Reading side-chain swaps in a minibinder

The target is a DUF2695 domain-containing protein from Ktedonospora formicarum: MSNKVPPFLSQATFDVLFTWLQERCKERHTLSGVHYTCAHTFEHTQRWLEQNGLEADAYLAHLRAHHISCDCAILQRLTDWP

The starting binder is: SELLSLIARWTDRDGRRSRKLVVNARASRAEVEREFERFRREMRAAGDSYRARIRVARRFIRRLQRRFGEDVTAELGPSSGPSDFRLIN

In silico complex, binder last:
Amino acid sequence: MSNKVPPFLSQATFDVLFTWLQERCKERHTLSGVHYTCAHTFEHTQRWLEQNGLEADAYLAHLRAHHISCDCAILQRLTDWP
Amino acid sequence: SELLSLIARWTDRDGRRSRKLVVNARASRAEVEREFERFRREMRAAGDSYRARIRVARRFIRRLQRRFGEDVTAELGPSSGPSDFRLIN
């Protein structure tokens, strides 16, 4: 409970973002852990939100306030979103 | 042990989002087959929730990594085409 991120986007909207990110931040599993192609920014999330007319600055601030700081952190930590 | 590949494809309830898991492992075929059957059961139990199925897939990968060590790699992402669960040498 303590690590949950409160909802901001609708579930339907978030599901589309999640899928879009999976194509761009390839998820690979090795013994050393889970790896993503990620610049450790919100590059792809921000682009998708802007392309879809959503409030990117507000959503990204919301994510940062809950210690989600990049595209791959969305994929890694928000599978059970919110 | 032998070098094995497995491919699993599945589609969410509305048929719009398909996922693919590709696993490569140096492992016992019999042990991989047992884990793969458990994975199939868990995928059926997850129903049509696409994020629940991702959780099941990630858990399956972790179980293989615990059993077979550093010789297990996997890739999980979007896909197209029909549902299919195959083990390949």
């Amino acid at each position: 409970m303590s690590n949950k991120v409160p909802p901001f986007l609708s579930q339907a909207t978030f599901d589309v973002l999640f899928t879009w990110l999976q194509e761009r931040c390839k998820e690979r599993h090795t013994l050393s852990g889970v790896h993503y192609t990620c610049a450790h920014t919100f590059e792809h999330t921000q682009r998708w939100l802007e392309q879809n007319g959503l409030e990117a600055d507000a959503y990204l601030a919301h994510l940062r306030a809950h210690h989600i700081s990049c595209d791959c952190a969305i994929l890694q930590r928000l599978t059970d979103w919110p | 042990s032998e070098l094995l590949s497995l491919i699993a494809r599945w589609t969410d309830r509305d048929g719009r989002r398909s996922r693919k898991l590709v696993v490569n492992a140096r492992a016992s075929r019999a042990e991989v087959e047992r884990e793969f059957e458990r994975f199939r059961r868990e995928m059926r139990a997850a129903g049509d929730s696409y994020r629940a199925r991702i959780r099941v897939a990630r858990r399956f990968i972790r179980r293989l990594q615990r059993r077979f060590g550093e010789d297990v790699t996997a890739e999980l992402g979007p896909s197209s085409g029909p549902s299919d669960f195959r083990l390949i040498n």

All structures and binding outcomes here are computed predictions, not laboratory measurements.

Q: In binder helix 2, Arg58 forms a salt bridge with target Glu27 and hydrogen-bonds to target Thr79 and the Leu75 backbone. In binder strand 3, Leu76 pairs backbones with that glutamate. Is p.Arg58Ile with p.Leu76Tyr likely to gain or lose affinity?

A: It is predicted to lose affinity, with no reliable pose. Removing arginine's polar bonds may explain this, though tyrosine could contribute. The starting design remains the current lead.

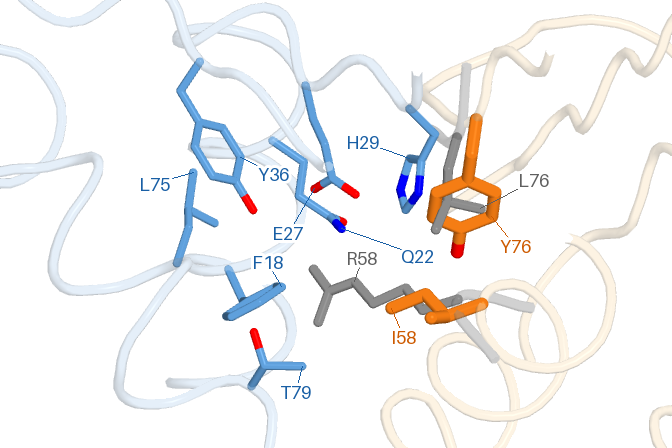
Swaps p.Arg58Ile and p.Leu76Tyr, with old side chains gray, new ones orange, and target residues, including Glu27 and Thr79, blue. Each close-up shows one of several predicted models, with close polar atoms joined by dashes; some don't hold up in repeat predictions, and the text doesn't count them.

Q: In the binder's loops, Arg17 rests on target Thr19, while Asn89 has no steady partner. True or false: p.Arg17His with p.Asn89Pro leaves binding about equal?

A: False; predicted binding is worse and the placement uncertain. Histidine may lack arginine's reach, but neither swap is isolated.

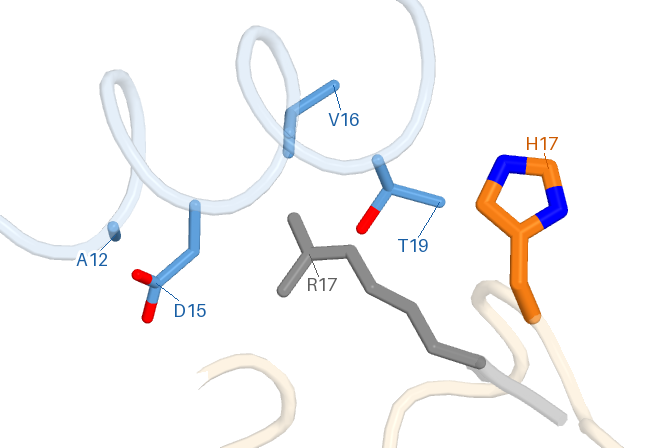
Swap p.Arg17His near target Asp15, Val16 and Thr19.

Q: Binder Glu75, in strand 3, lies against target Arg28. Is the p.Glu75Lys variant a stronger binder?

A: No, it is modelled as weaker, without a settled pose. Lysine's positive charge probably repels that arginine.

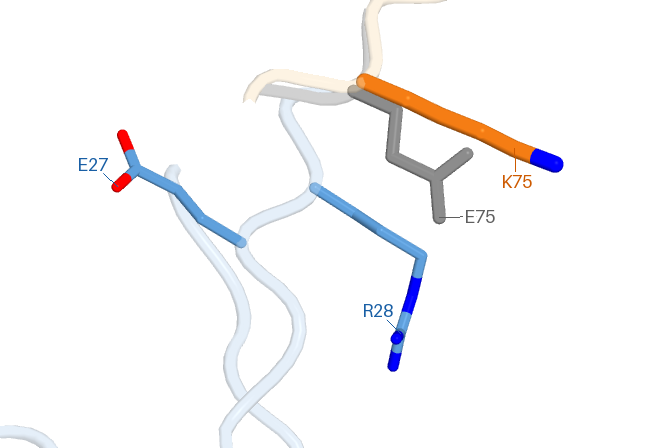
Swap p.Glu75Lys, overlaid on the earlier pose, beside target Glu27 and Arg28.

Q: Binder loop residue Ser49 has no steady contact, and Thr73 in strand 3 grazes target His29 and Thr30. How does binding shift, if at all, with p.Ser49Arg and p.Thr73Val?

A: Predicted binding shifts upward, and this variant becomes the current lead. Contacts at both positions are unchanged and do not explain the gain.

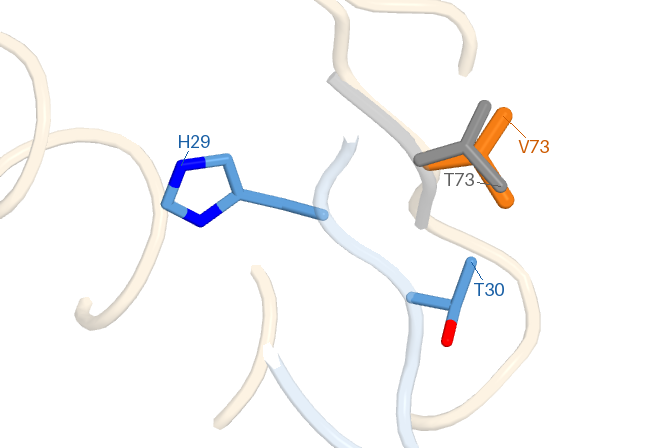
Swap p.Thr73Val beside target His29 and Thr30.

Q: Binder Arg58 now bonds to target Tyr36 as well as Glu27, Leu75 and Thr79. Does p.Arg58Gly weaken the interaction?

A: Yes, greatly, in the prediction, and no dependable pose emerges. Glycine cannot supply those side-chain bonds and may also loosen the helix.

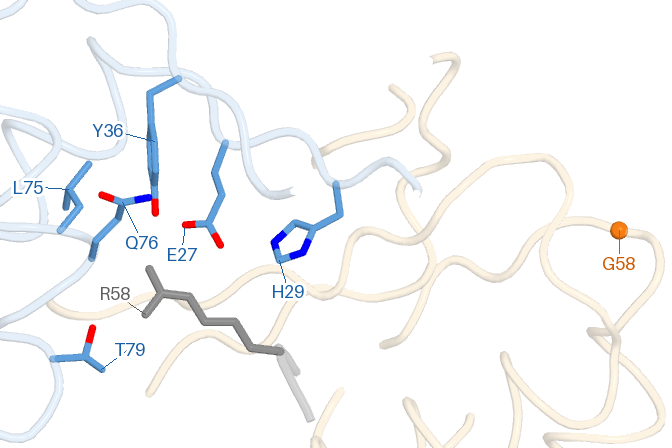
Swap p.Arg58Gly, overlaid on the earlier pose, among target Glu27, Tyr36, Leu75 and Thr79.

Q: Binder Tyr50, in helix 2, meets target Phe18 and hydrogen-bonds to target Gln22. Binder Pro78, in strand 3, brushes target Gln22 and Glu23. Should p.Tyr50Ile with p.Pro78Gln gain or lose affinity?

A: A large loss is predicted, with the pose unresolved. Isoleucine lacks tyrosine's ring and hydroxyl, a plausible cause, though replacing proline may matter too.

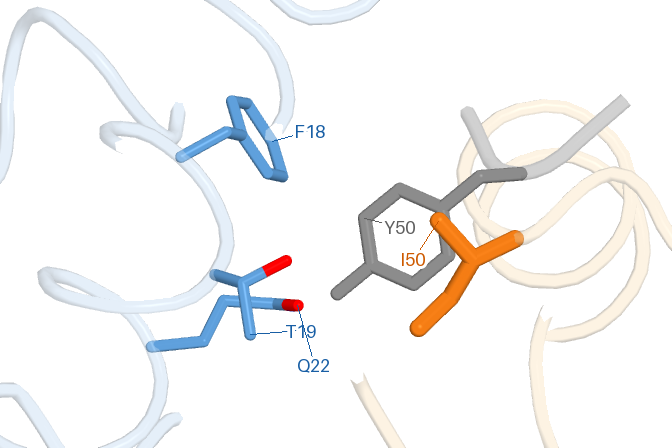
Swap p.Tyr50Ile, overlaid on the earlier pose, near target Phe18 and Gln22.

Q: Binder Arg19, in strand 2, hydrogen-bonds to the target's Thr19 backbone. Binder Glu75 touches target Arg28 and forms a salt bridge with target Lys26. True or false: p.Arg19Gln with p.Glu75Thr binds about as well as the current lead?

A: False; it is predicted to bind far better, and both swaps are kept. Binder Gln19 hydrogen-bonds to target Gln22, while binder Thr75 only skims target Glu27 and Arg28. Binder Tyr50 adds contacts with target Asp15 and Thr19, and binder Ile54 reaches target Phe18, though binder Arg58 loses target Tyr36. Helix 2 may sit better, but neither swap alone can be credited.

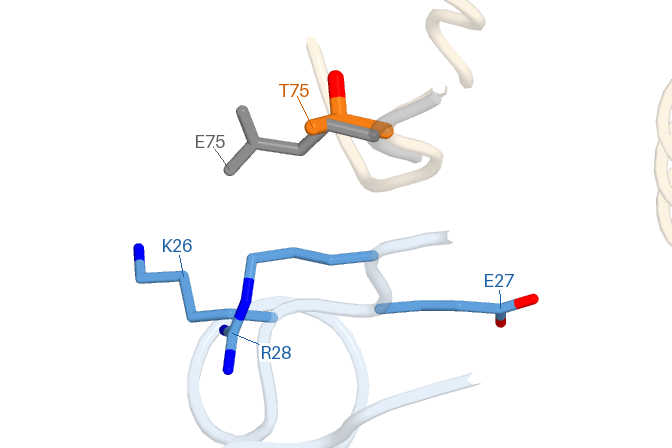
Swap p.Glu75Thr beside target Lys26, Glu27 and Arg28.

Q: Binder loop residue Glu70 leans on target Leu31, and binder Ala74, in strand 3, pairs backbones with target His29. Do p.Glu70Trp and p.Ala74Val make a stronger binder?

A: No, the variant is modelled as far weaker and cannot be placed reliably. Added bulk at either position might disturb the strand pairing.

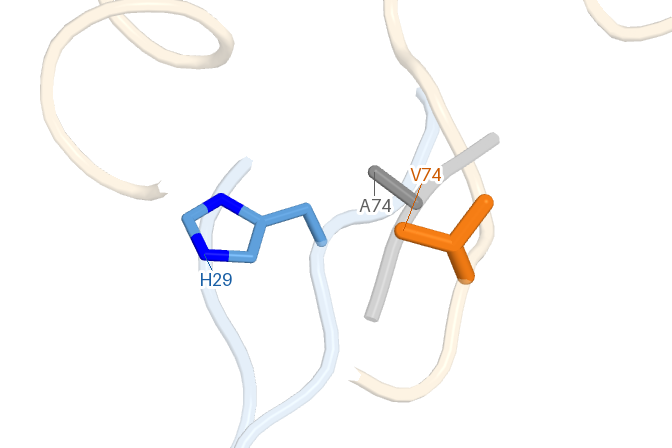
Swap p.Ala74Val beside target His29.

Q: Binder Arg55, in helix 2, forms a salt bridge with target Asp80, while binder Thr75 skims target Glu27 and Arg28. How does binding shift, if at all, with p.Arg55Ser and p.Thr75Ile?

A: Predicted binding holds about level, so the current lead stays. Serine hydrogen-bonds to the aspartate, isoleucine keeps threonine's light contacts, and binder Glu70 leaves target Leu31. The salt bridge appears dispensable.

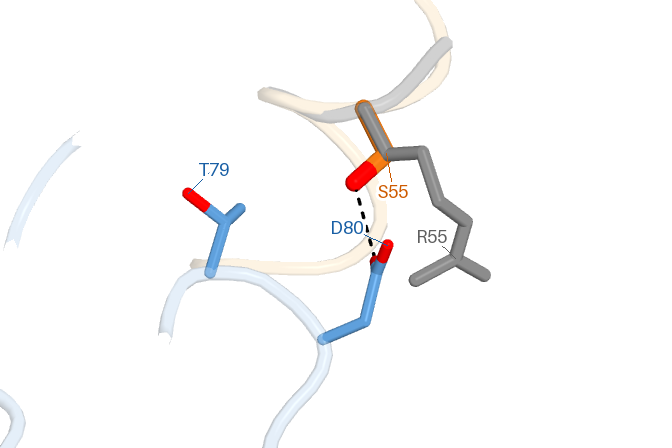
Swap p.Arg55Ser near target Thr79 and Asp80.

Q: Binder Gln19 bonds to target Gln22, and binder Ile61, in helix 2, rests against target His29. Does p.Gln19Ser with p.Ile61Asn weaken the interaction?

A: Yes, the computed interaction weakens sharply, leaving no clear pose. Serine may be too short for the bond, or asparagine too polar for the packing.

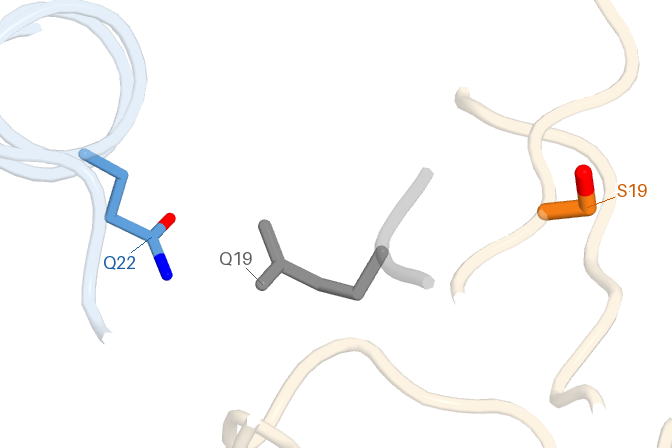
Swap p.Gln19Ser, overlaid on the earlier pose, near target Gln22.

Q: Binder Ile54, in helix 2, sits against target Phe18 and Thr79, and binder Ala74 pairs with target His29. Is p.Ile54Val with p.Ala74Leu likely to gain or lose affinity?

A: It is expected to lose heavily, and its placement is uncertain. Valine may leave a gap, or leucine may crowd the strand. Both larger residues tried at binder position 74 fare badly, though neither comes alone.

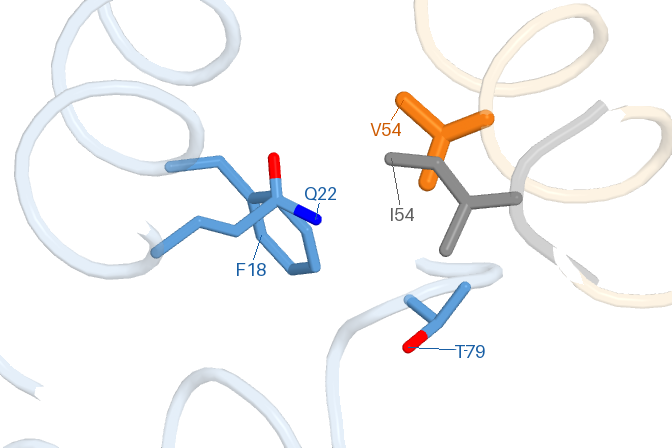
Swap p.Ile54Val near target Phe18, Gln22 and Thr79.

Q: Binder Ile61 contacts target His29, while binder Leu76 both packs and pairs with target Glu27. True or false: p.Ile61Leu with p.Leu76Glu leaves binding about equal?

A: False; predicted binding is far worse, with no trustworthy pose. The new glutamate may repel target Glu27, and leucine's different branching could also fit poorly.

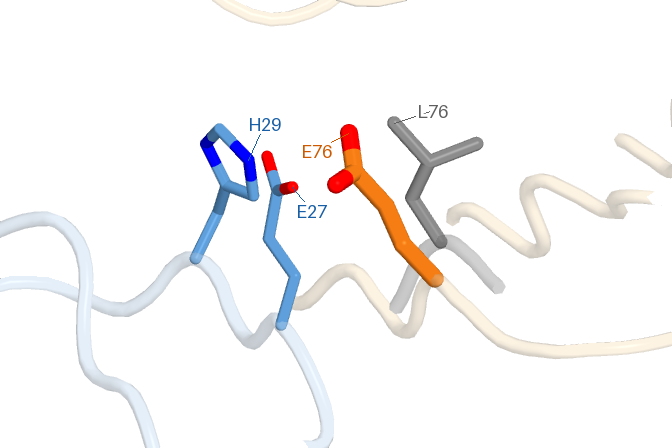
Swap p.Leu76Glu, overlaid on the earlier pose, beside target Glu27 and His29.

Q: Binder Arg58 and Leu76 both hold target Glu27. Do p.Arg58Trp and p.Leu76His make a stronger binder?

A: No, the prediction is a far weaker one with no convincing placement. Like isoleucine and glycine before it, tryptophan removes the positive charge, which probably matters, although histidine may share the blame.

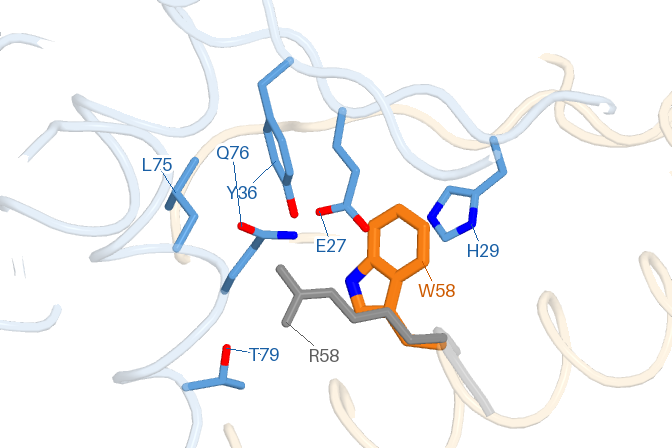
Swap p.Arg58Trp, overlaid on the earlier pose, among target Glu27, Tyr36 and Thr79.

Q: Binder Ser28 lies in a loop without steady target contact. How does binding shift, if at all, with p.Ser28Glu?

A: Computed binding shifts upward, making this the current lead. The glutamate finds no steady partner either. Binder Arg58 regains target Tyr36, while binder Ile54 and Arg55 release target Thr79 and Asp80, respectively. The benefit is presumably indirect.

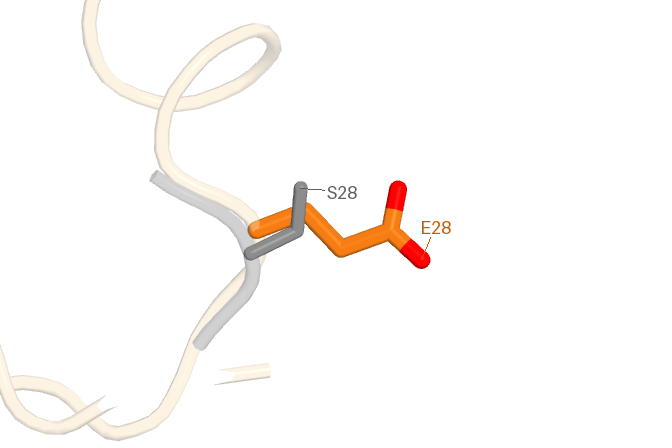
Swap p.Ser28Glu, with no target residue close enough to draw.

Q: Binder Asn24, in strand 2, and Arg44, in helix 1, lack steady target contacts. Does p.Asn24His with p.Arg44Glu weaken the interaction?

A: Yes, the modelled interaction weakens. Neither new residue engages the target, and binder Arg55 recovers its salt bridge to target Asp80, so the contacts leave the loss unexplained.

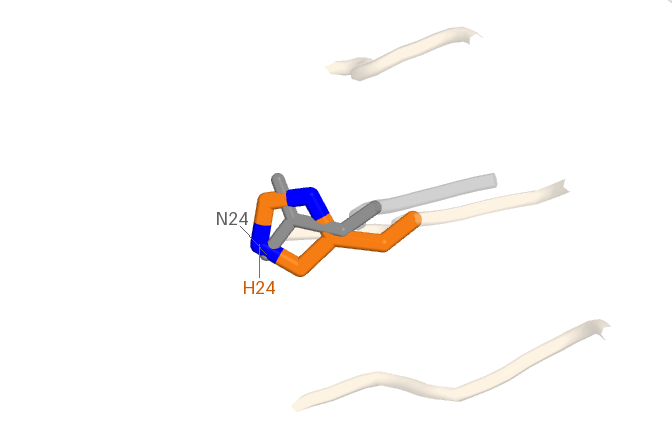
Swap p.Asn24His, with no target residue nearby.

Q: Binder Gln65, in helix 2, lightly touches target His29 and Thr30. Is p.Gln65Ile likely to gain or lose affinity?

A: A large loss is predicted, without a firm pose. In the starting design this glutamine hydrogen-bonds to the target's Thr30 backbone, so the site may prefer a polar side chain.

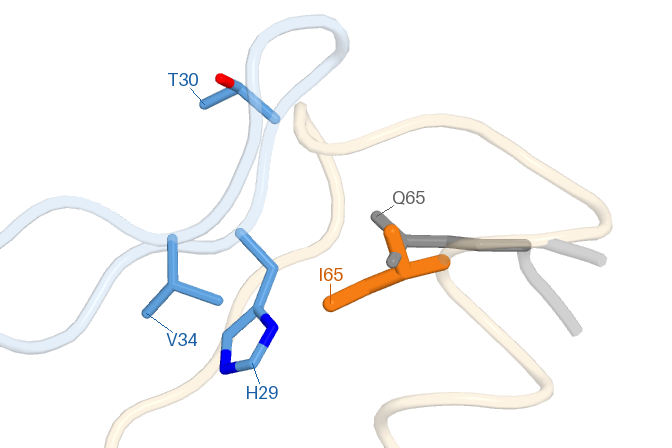
Swap p.Gln65Ile, overlaid on the earlier pose, near target His29, Thr30 and Val34.

Q: Binder Asn24 has no regular target partner. True or false: p.Asn24His alone binds about as well as the current lead?

A: False; predicted binding is worse. Histidine makes no steady contact, while binder Ile54 and Arg58 pick up target Thr79 and binder Arg55 bridges to target Asp80. The swap is costly by itself, for reasons these contacts do not reveal.

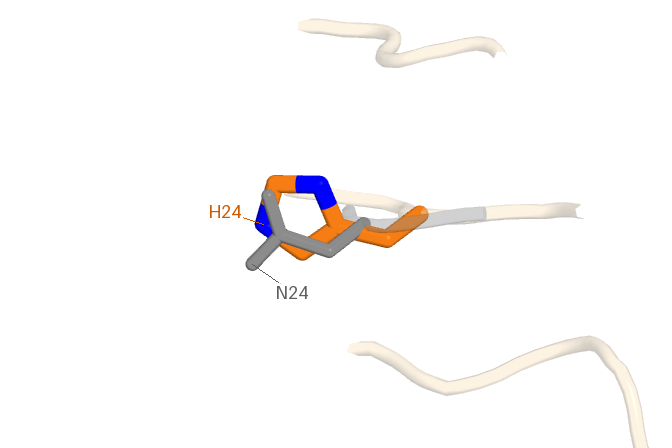
Swap p.Asn24His alone, with no target residue in range.

Q: Binder Ala30, in helix 1, makes no lasting target contact. Is the p.Ala30Arg variant a stronger binder?

A: No, it is computed to be weaker. Arginine gains no target partner, and the interface offers no explanation.

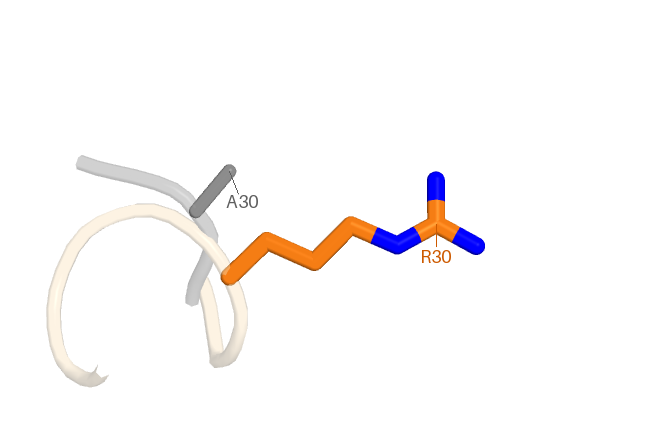
Swap p.Ala30Arg, with no target residue close by.

Q: Binder Arg44 has no steady target partner, and binder Gln65 grazes target His29 and Thr30. How does binding shift, if at all, with p.Arg44Glu and p.Gln65Ile?

A: Predicted binding shifts far downward. The glutamate stays unengaged, isoleucine settles against target His29, Thr30 and Leu31, and binder Arg58 meets that histidine too. However, binder Gln19 and Pro78 lose contacts with target Gln22, and binder Leu76 stops packing against target Glu27. Since p.Gln65Ile also fares badly alone, it is the likelier cause.

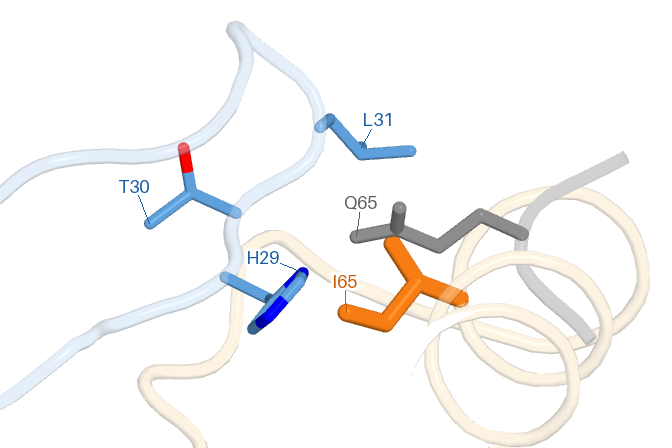
Swap p.Gln65Ile near target His29, Thr30 and Leu31, with the old binder overlaid on the new pose.

The best design carries p.Arg19Gln, p.Ser28Glu, p.Ser49Arg, p.Thr73Val and p.Glu75Thr, and is predicted to bind far better than the start, with a confidently modelled interface.

Its sequence is: SELLSLIARWTDRDGRRSQKLVVNARAERAEVEREFERFRREMRAAGDRYRARIRVARRFIRRLQRRFGEDVVATLGPSSGPSDFRLIN

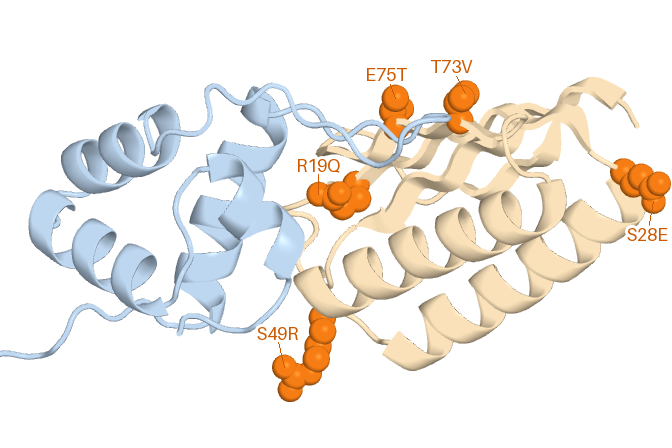
The final complex, with the target pale blue, the binder pale orange and the changed side chains as orange spheres.

The predictions favor arginine at binder position 58, where it can bond to target Glu27, Tyr36 and the Leu75 backbone. Along the same helix, they favor polar Gln65 over isoleucine. Paired swaps also suggest keeping the binder's aromatic Tyr50 and hydrophobic Ile54 against target Phe18, its Ile61 against target His29, and its Gln19 within hydrogen-bonding reach of target Gln22. Binder Arg51 forms salt bridges with target Asp15 and Asp80 but is never varied, while binder position 55 seems tolerant.

In binder strand 3, the predictions favor small Ala74 and nonpolar Leu76, whose backbones pair with target His29 and Glu27, with an uncharged residue between them. They argue against lysine at binder position 75 and, less directly, bulk at 74 or negative charge at 76. Away from the interface, they favor binder Glu28 and disfavor binder His24 and Arg30, so even positions without target contacts deserve care.